Student: The target is the single-stranded DNA binding protein Ssb-like OB fold domain-containing protein.

Target sequence: MTIEDAKNQRSDITLQGTIEEKGEPRTVNTKYGETQVCDSYLKDETGRIKLTLWGEDIEKVKNGDTVSIQGAYTTTFRNEVQLNVPKKNGKLEVISN

Starting minibinder sequence: SDEDFAGLMSDAQLDSLERRFDRYRKAKTAAAQDAAARRLVRRFRRIVRRSSRLRRALRRYVARNGSSVDALVKLVALILGGFQ

Co-folded model of the target and the binder:
Amino acid sequence: MTIEDAKNQRSDITLQGTIEEKGEPRTVNTKYGETQVCDSYLKDETGRIKLTLWGEDIEKVKNGDTVSIQGAYTTTFRNEVQLNVPKKNGKLEVISN
Amino acid sequence: SDEDFAGLMSDAQLDSLERRFDRYRKAKTAAAQDAAARRLVRRFRRIVRRSSRLRRALRRYVARNGSSVDALVKLVALILGGFQ
Repeated sequence: MTIEDAKNQRSDITLQGTIEEKGEPRTVNTKYGETQVCDSYLKDETGRIKLTLWGEDIEKVKNGDTVSIQGAYTTTFRNEVQLNVPKKNGKLEVISN
Repeated sequence: SDEDFAGLMSDAQLDSLERRFDRYRKAKTAAAQDAAARRLVRRFRRIVRRSSRLRRALRRYVARNGSSVDALVKLVALILGGFQ
């Protein structure tokens, strides 16, 4: 599945891509206490999609890493589709850099 | 610097948002996702309406991000920690 395909799917998204434009982490207060969130982008040959990184996923990845994502869902904010990887039933793994 | 919405809500209120967000993130079509988003936001607004502290916090968030369904879904996602 490509990023272009993923933009037209809402849930159960599996794809690979390269991390770019990893932003600065920030702390947010959540139901589960303080945690960190970080914006980034995931890119492939079809385009790019905003990727939100949470908690330990933030430290796993660097710009230029290729990651595999499973069980993701998309949201839309300000006409931009964003990819999200839930802890429950979702997974993000670095497969090359 | 972010408002502590989660700290201003009961466990029951947070659980009700979590159940609705779970339906939202599992929706397979645009129509199902939109319907789930609207139900989530309706519940969120009901919770906020009952608390002056939550109303003030929401006003600050809305000033920066707008009050669209999408903006409020994003806020609930932040409250739930990207929902686990």

All structures and effects on binding are computed rather than measured, and may be mistaken.

What happens with F21D? Phe21, in the binder's first helix, rests against the target's Tyr73.

Tutor: This edit is expected to hurt. Asp21 makes no lasting contact with the target, probably because a short, charged side chain cannot replace the broad surface that one aromatic ring offers another. The parent sequence keeps Phe21.

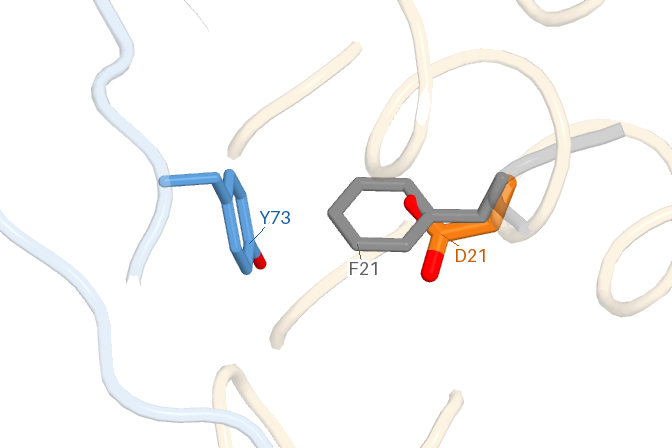
F21D beside the target's Tyr73, with the old side chain in gray, the new one in orange and the target residue in blue. In every panel, a dashed line is a polar contact in that particular model; a bond that most other predictions lack is treated as absent in the text.

Student: Asn65, in the binder's third helix, only grazes the target's Phe77 and Arg78. What does N65Y do?

Tutor: Predicted affinity stays about the same. Tyr65 does lie against Phe77, but an added contact need not be a net gain: it may only just repay the cost of holding a larger side chain in place. Asn65 stays.

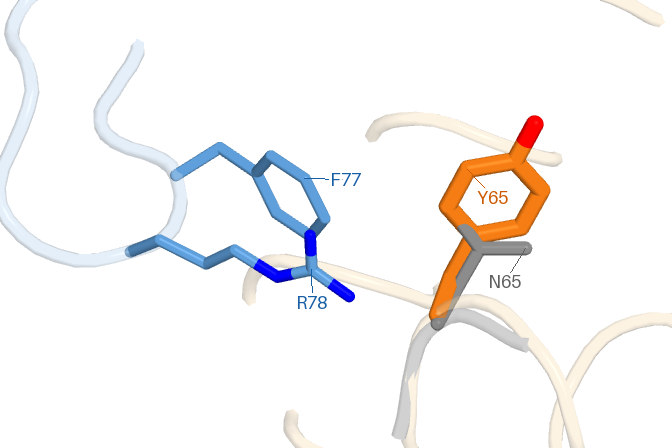
N65Y with the target's Phe77 and Arg78.

Student: The target's Phe77 also touches Ala71, in the binder's fourth helix. How does A71R fare?

Tutor: It is a poorer predicted binder and is set aside. Arg71 still meets Phe77, but brings a positive charge near the target's Arg78. Although binder Ala6 gains contact with target Lys31, the binder loses hydrogen bonds to the target's Tyr32 and Arg78, and a contact with its Thr76. Repulsion between the arginines, or the extra bulk, may shift the fit.

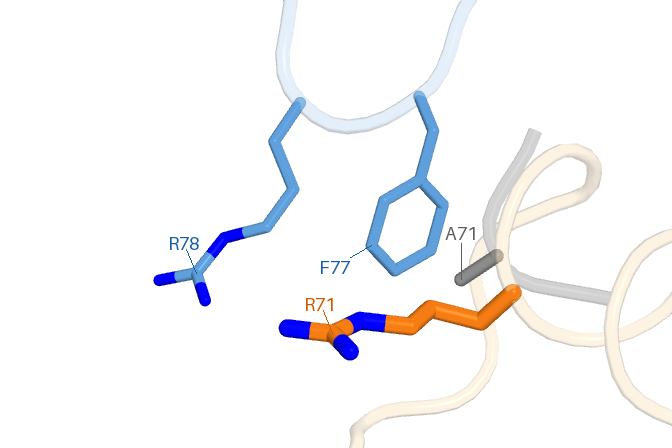
A71R with the target's Phe77 and Arg78.

Student: And R64E? Arg64, in the binder's third helix, has a backbone hydrogen bond to the target's Arg78.

Tutor: The predicted effect is neutral, so Arg64 remains. Glu64 makes the same bond. Since that bond uses the binder's backbone, reversing the side chain's charge probably matters little to it.

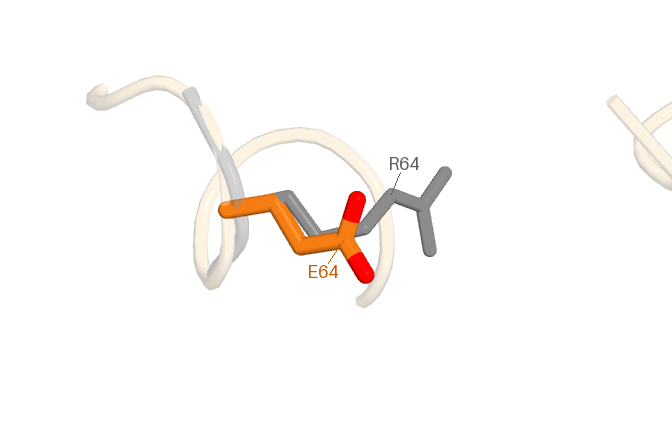
R64E, with no target residue near enough to be drawn.

Student: Leu75, in the binder's fourth helix, has no persistent contact with the target. What about L75V?

Tutor: Predicted affinity rises, and this design becomes the parent sequence. Val75 has no persistent target contact either, but there are gains elsewhere. Binder Asp2 meets target Val28, binder Asp4 hydrogen-bonds to target Asn29, and binder Glu18 settles against target Lys31. The effect appears indirect, with the smaller side chain perhaps letting the binder sit a little differently.

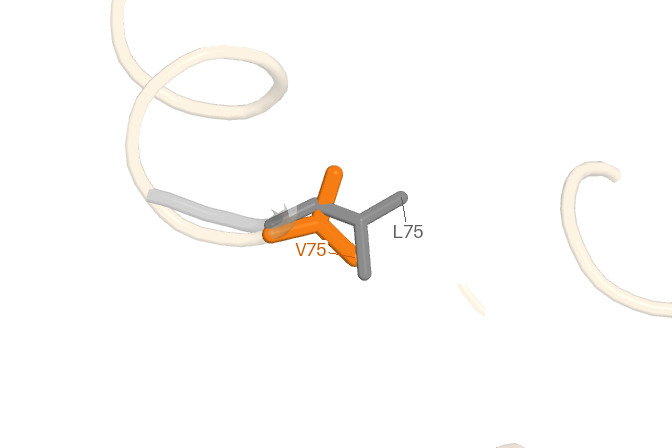
L75V, with no target residue close enough to show.

Student: Gly7, in the binder's opening loop, just brushes the target's Asn29. What comes of G7N?

Tutor: The predicted effect is negative, so Gly7 is kept. Asn7 lies against Asn29, but the binder's Asp4 no longer does, and binder Asp2 leaves target Val28. Glycine may allow a loop shape that serves those neighbours better.

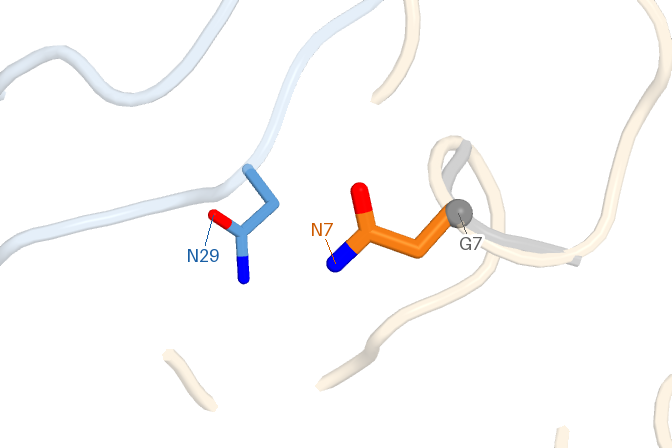
G7N beside the target's Asn29.

Student: Thr29, in the loop after the binder's first helix, lightly touches the target's Arg10. How about T29Y?

Tutor: It is expected to hurt badly and is dropped. No reliable bound arrangement emerges for this design, so its contacts cannot be described. The large ring may not fit in the available space, but that is only a guess.

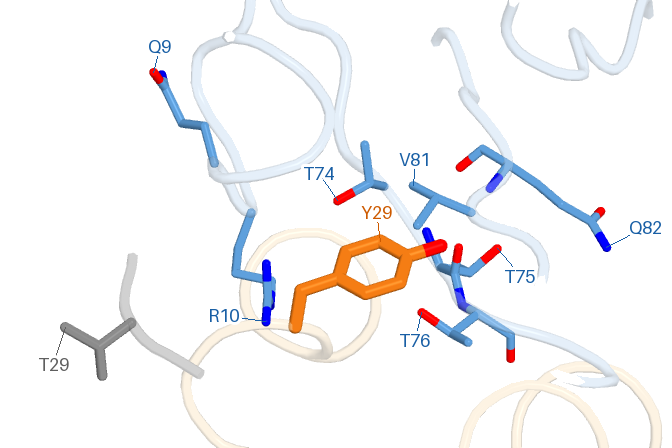
T29Y laid onto the parent's pose, with nearby target residues including Arg10, Thr74, Thr75 and Thr76.

Student: Phe83, in the binder's tail, leans on the target's Tyr32. What does F83L give?

Tutor: An equally good predicted binder, more or less, and the parent sequence is unchanged. Leu83 gives up the Tyr32 contact and forms a hydrogen bond between its backbone and that of the target's Lys87. The loss and gain may roughly cancel.

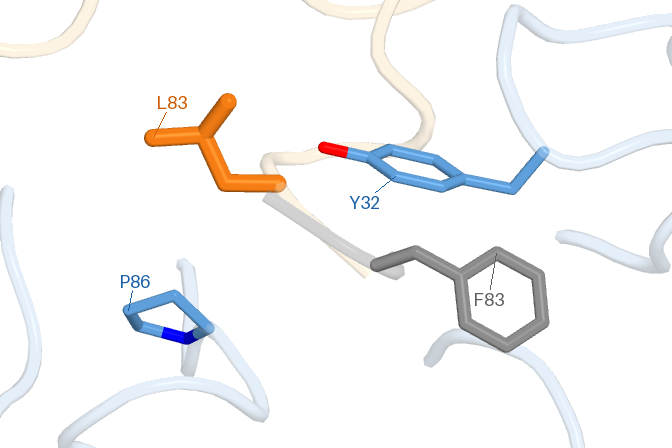
F83L near the target's Tyr32 and Pro86, with the old binder laid onto the new pose.

Student: Leu14, in the binder's first helix, lies against the target's Lys31. What is the effect of L14F?

Tutor: Predicted affinity falls, so Leu14 stays. Phe14 still touches Lys31, and binder Ala6 picks up target Asn29. However, Lys31 loses its salt bridge with the binder's Asp15 and its contact with the binder's Leu80. A lysine offers both a hydrocarbon stem and a charged tip, and the ring may meet the stem in a way that displaces the other partners.

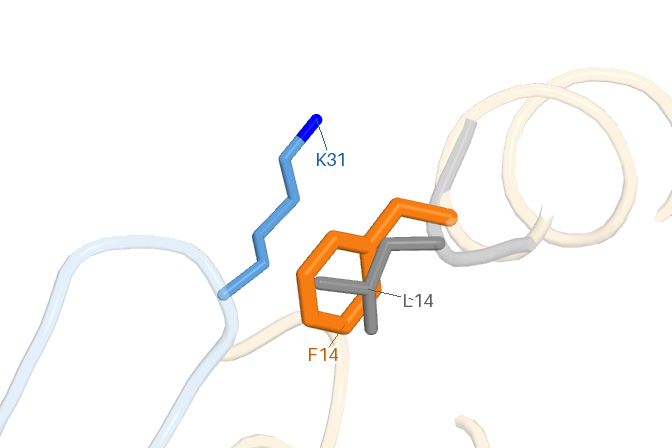
L14F beside the target's Lys31.

Student: Back at binder Thr29, with its light touch on the target's Arg10, what does T29S do?

Tutor: It is expected to make little difference and is not adopted. Ser29 grazes Arg10 much as threonine does. Together with the tyrosine result, this suggests that the methyl group is dispensable but that the side chain should stay small.

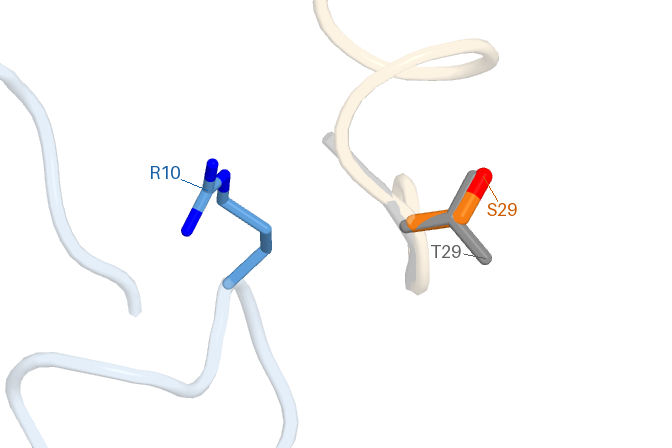
T29S beside the target's Arg10.

Student: In the same binder loop, Lys28 forms a salt bridge with the target's Asp12. And K28R?

Tutor: Predicted affinity hardly moves, and Lys28 remains. Arg28 only skims the target's Arg10, Ser11 and Asp12, without the salt bridge. That bridge probably contributes little, as is common for charge pairs that compete with water.

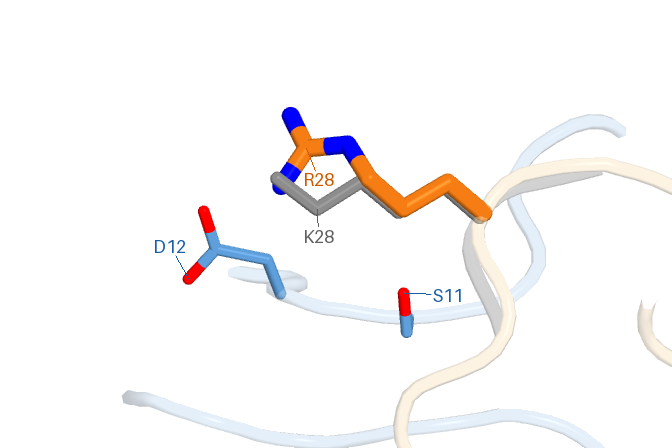
K28R with the target's Ser11 and Asp12.

Student: What about L14V, at the binder leucine that rests on the target's Lys31?

Tutor: This is a much poorer predicted binder and is discarded. Val14 keeps touching Lys31, and binder Ala6 joins it, but the salt bridge from binder Asp15 is again lost. So are the contact of binder Asp2 with target Val28 and the hydrogen bond of binder Asp4 to target Asn29. With both a larger and a smaller residue doing worse, leucine's particular shape seems to matter. Valine is also less favorable in a helix.

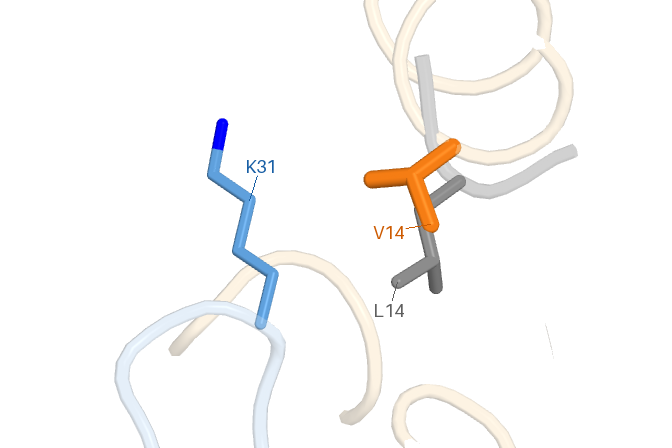
L14V beside the target's Lys31.

Student: The binder's Phe83 still sits against the target's Tyr32. How does F83G turn out?

Tutor: It is expected to help, and it joins L75V in the parent sequence. Gly83 makes a backbone-to-backbone hydrogen bond with the target's Lys87, and binder Asn65 now rests on target Phe77. Leu83 makes the same bond with no predicted gain, so the bond alone is not the explanation. Glycine's flexibility may let the tail form it with less strain.

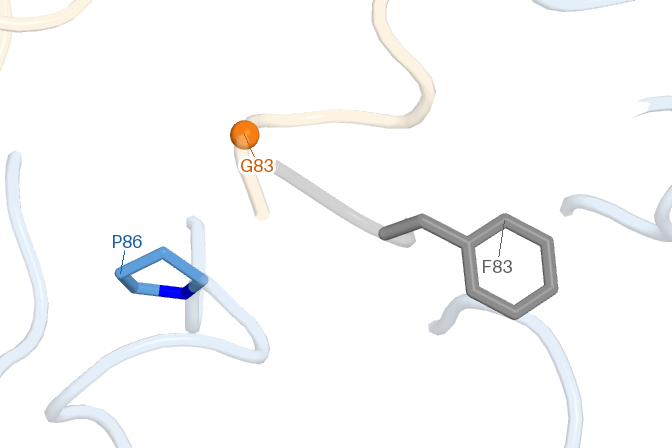
F83G near the target's Pro86, with the old binder laid onto the new pose.

Student: Met9, in the binder's opening loop, makes no lasting target contact. What happens with M9F?

Tutor: Predicted affinity falls sharply, so Met9 is retained. Phe9 makes no lasting contact either, yet binder Asp2 loses its hold on the target's Arg26 and Val28, including a salt bridge to Arg26. The contacts at position 9 do not explain this, though the rigid ring may reshape the loop.

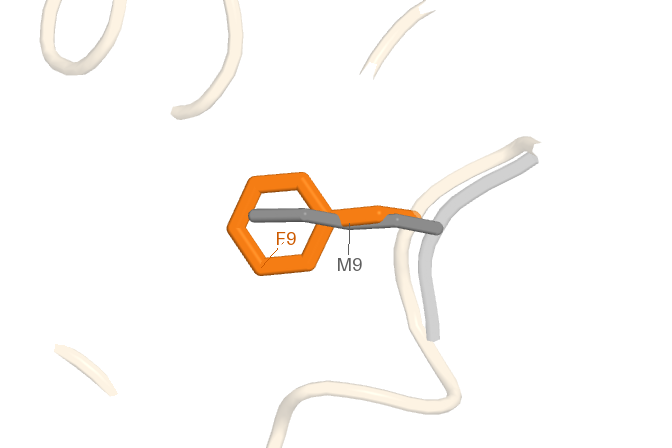
M9F, with no target residue near enough to appear.

Student: Ala30, in the binder's second helix, is in faint contact with the target's Arg10. What does A30E do?

Tutor: The predicted effect is about nil, and the edit is not kept. Glu30 lies along Arg10 and forms a salt bridge with it, while binder Asn65 slips off target Phe77. That loss, or the cost of stripping water from the charges, may offset the new bridge.

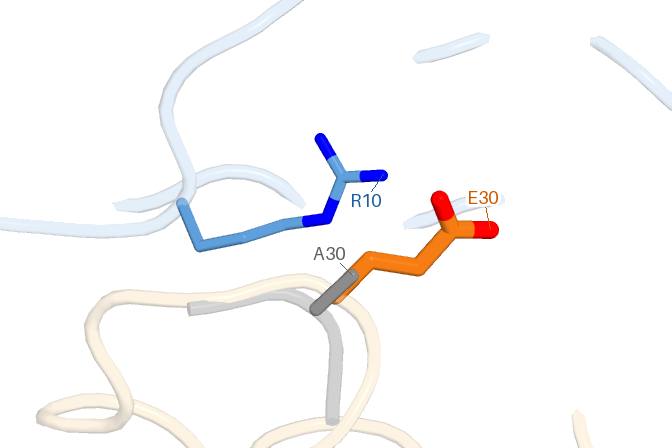
A30E beside the target's Arg10.

Student: And A30Q, at that same alanine on the edge of the target's Arg10?

Tutor: Predicted affinity is again level, so Ala30 stays. Gln30 hydrogen-bonds to Arg10, but the binder's Gln33 loses its own bond to that arginine. It looks like an exchange of partners with nothing added.

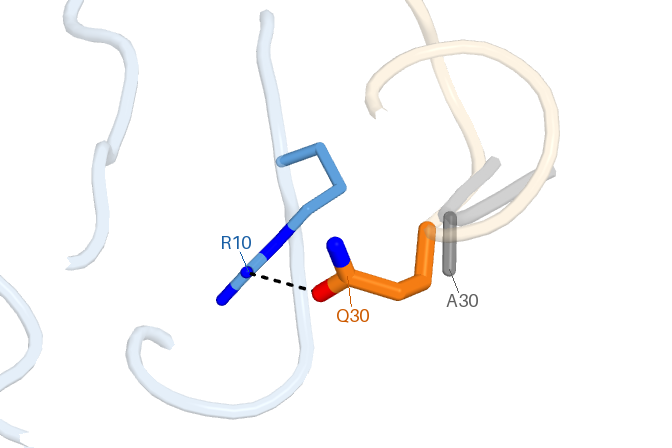
A30Q beside the target's Arg10.

Student: Gly82, in the binder's tail, hydrogen-bonds through its backbone to the target's Tyr73. What follows from G82A?

Tutor: The edit is expected to hurt and is left out. Ala82 bonds instead to the backbone of the target's Lys87. The binder's Asp70 and Gln84 gain contacts with the target's Phe77 and Thr35, respectively, but binder Asp2 no longer rests on target Arg26 and Val28, and binder Leu80 leaves target Lys31. Even a methyl group may be enough to redirect the tail.

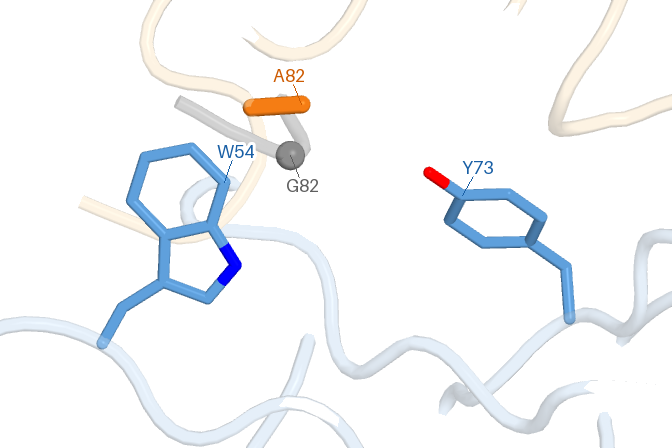
G82A with the target's Trp54 and Tyr73.

Student: Its neighbour in the binder, Gly81, just reaches the target's Thr30 and Trp54. How does G81D fare?

Tutor: The predicted effect is strongly negative, and Gly81 stays. Asp81 presses against the target's Thr30, Tyr32 and Trp54, while binder Asp2 no longer lies against target Arg26. The likely problem is a negative charge partly buried among aromatic rings, with no positive partner to make up for the lost water.

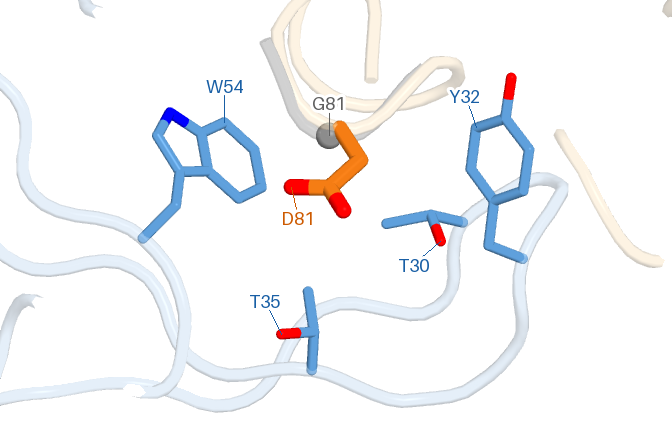
G81D among the target's Thr30, Tyr32, Thr35 and Trp54.

Student: Which design comes out best overall?

Tutor: L75V/F83G, which is a far better predicted binder than the starting design and has a confidently modelled interface.

Its sequence is: SDEDFAGLMSDAQLDSLERRFDRYRKAKTAAAQDAAARRLVRRFRRIVRRSSRLRRALRRYVARNGSSVDALVKVVALILGGGQ

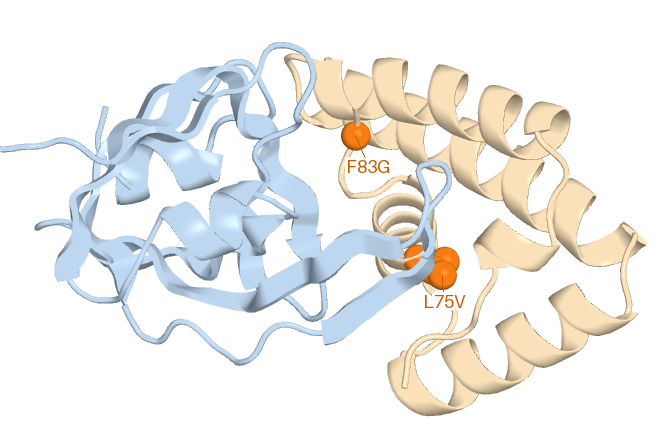
The whole final complex, with the target in pale blue, the binder in pale orange and the L75V/F83G changes as orange spheres.

Student: So what does this target want from a binder?

Tutor: The predictions favor nonpolar surfaces against the target's aromatic rings: binder Phe21 on Tyr73, binder Leu78 on Trp54, and the small binder Ala71 on Phe77. They also favor surrounding the target's Lys31, with the binder's Leu14 and Leu80 lying against it, Asp15 and Glu18 pairing with its charge, and Ile79 bonding to its backbone. Of these binder positions, only 14, 21 and 71 are probed by edits, so the other roles rest on the modelled structure.

In the binder's tail, the predictions prefer glycine at 81, 82 and 83, with the backbone bonding to the target's Tyr73 and Lys87. At the other end, they favor keeping binder Asp2 and Asp4 against the target's Arg26, Val28 and Asn29, an arrangement that the binder's Gly7, Met9 and Val75 appear to support indirectly.

They disfavor aspartate at binder positions 21 and 81, arginine at 71, a bulky ring at 9 or 29, and phenylalanine or valine in place of Leu14. The edits at 28, 30, 64 and 65 bring no predicted gain, even when they add a contact. What the predictions favor is a side chain that fits its own site while leaving the rest of the interface in place.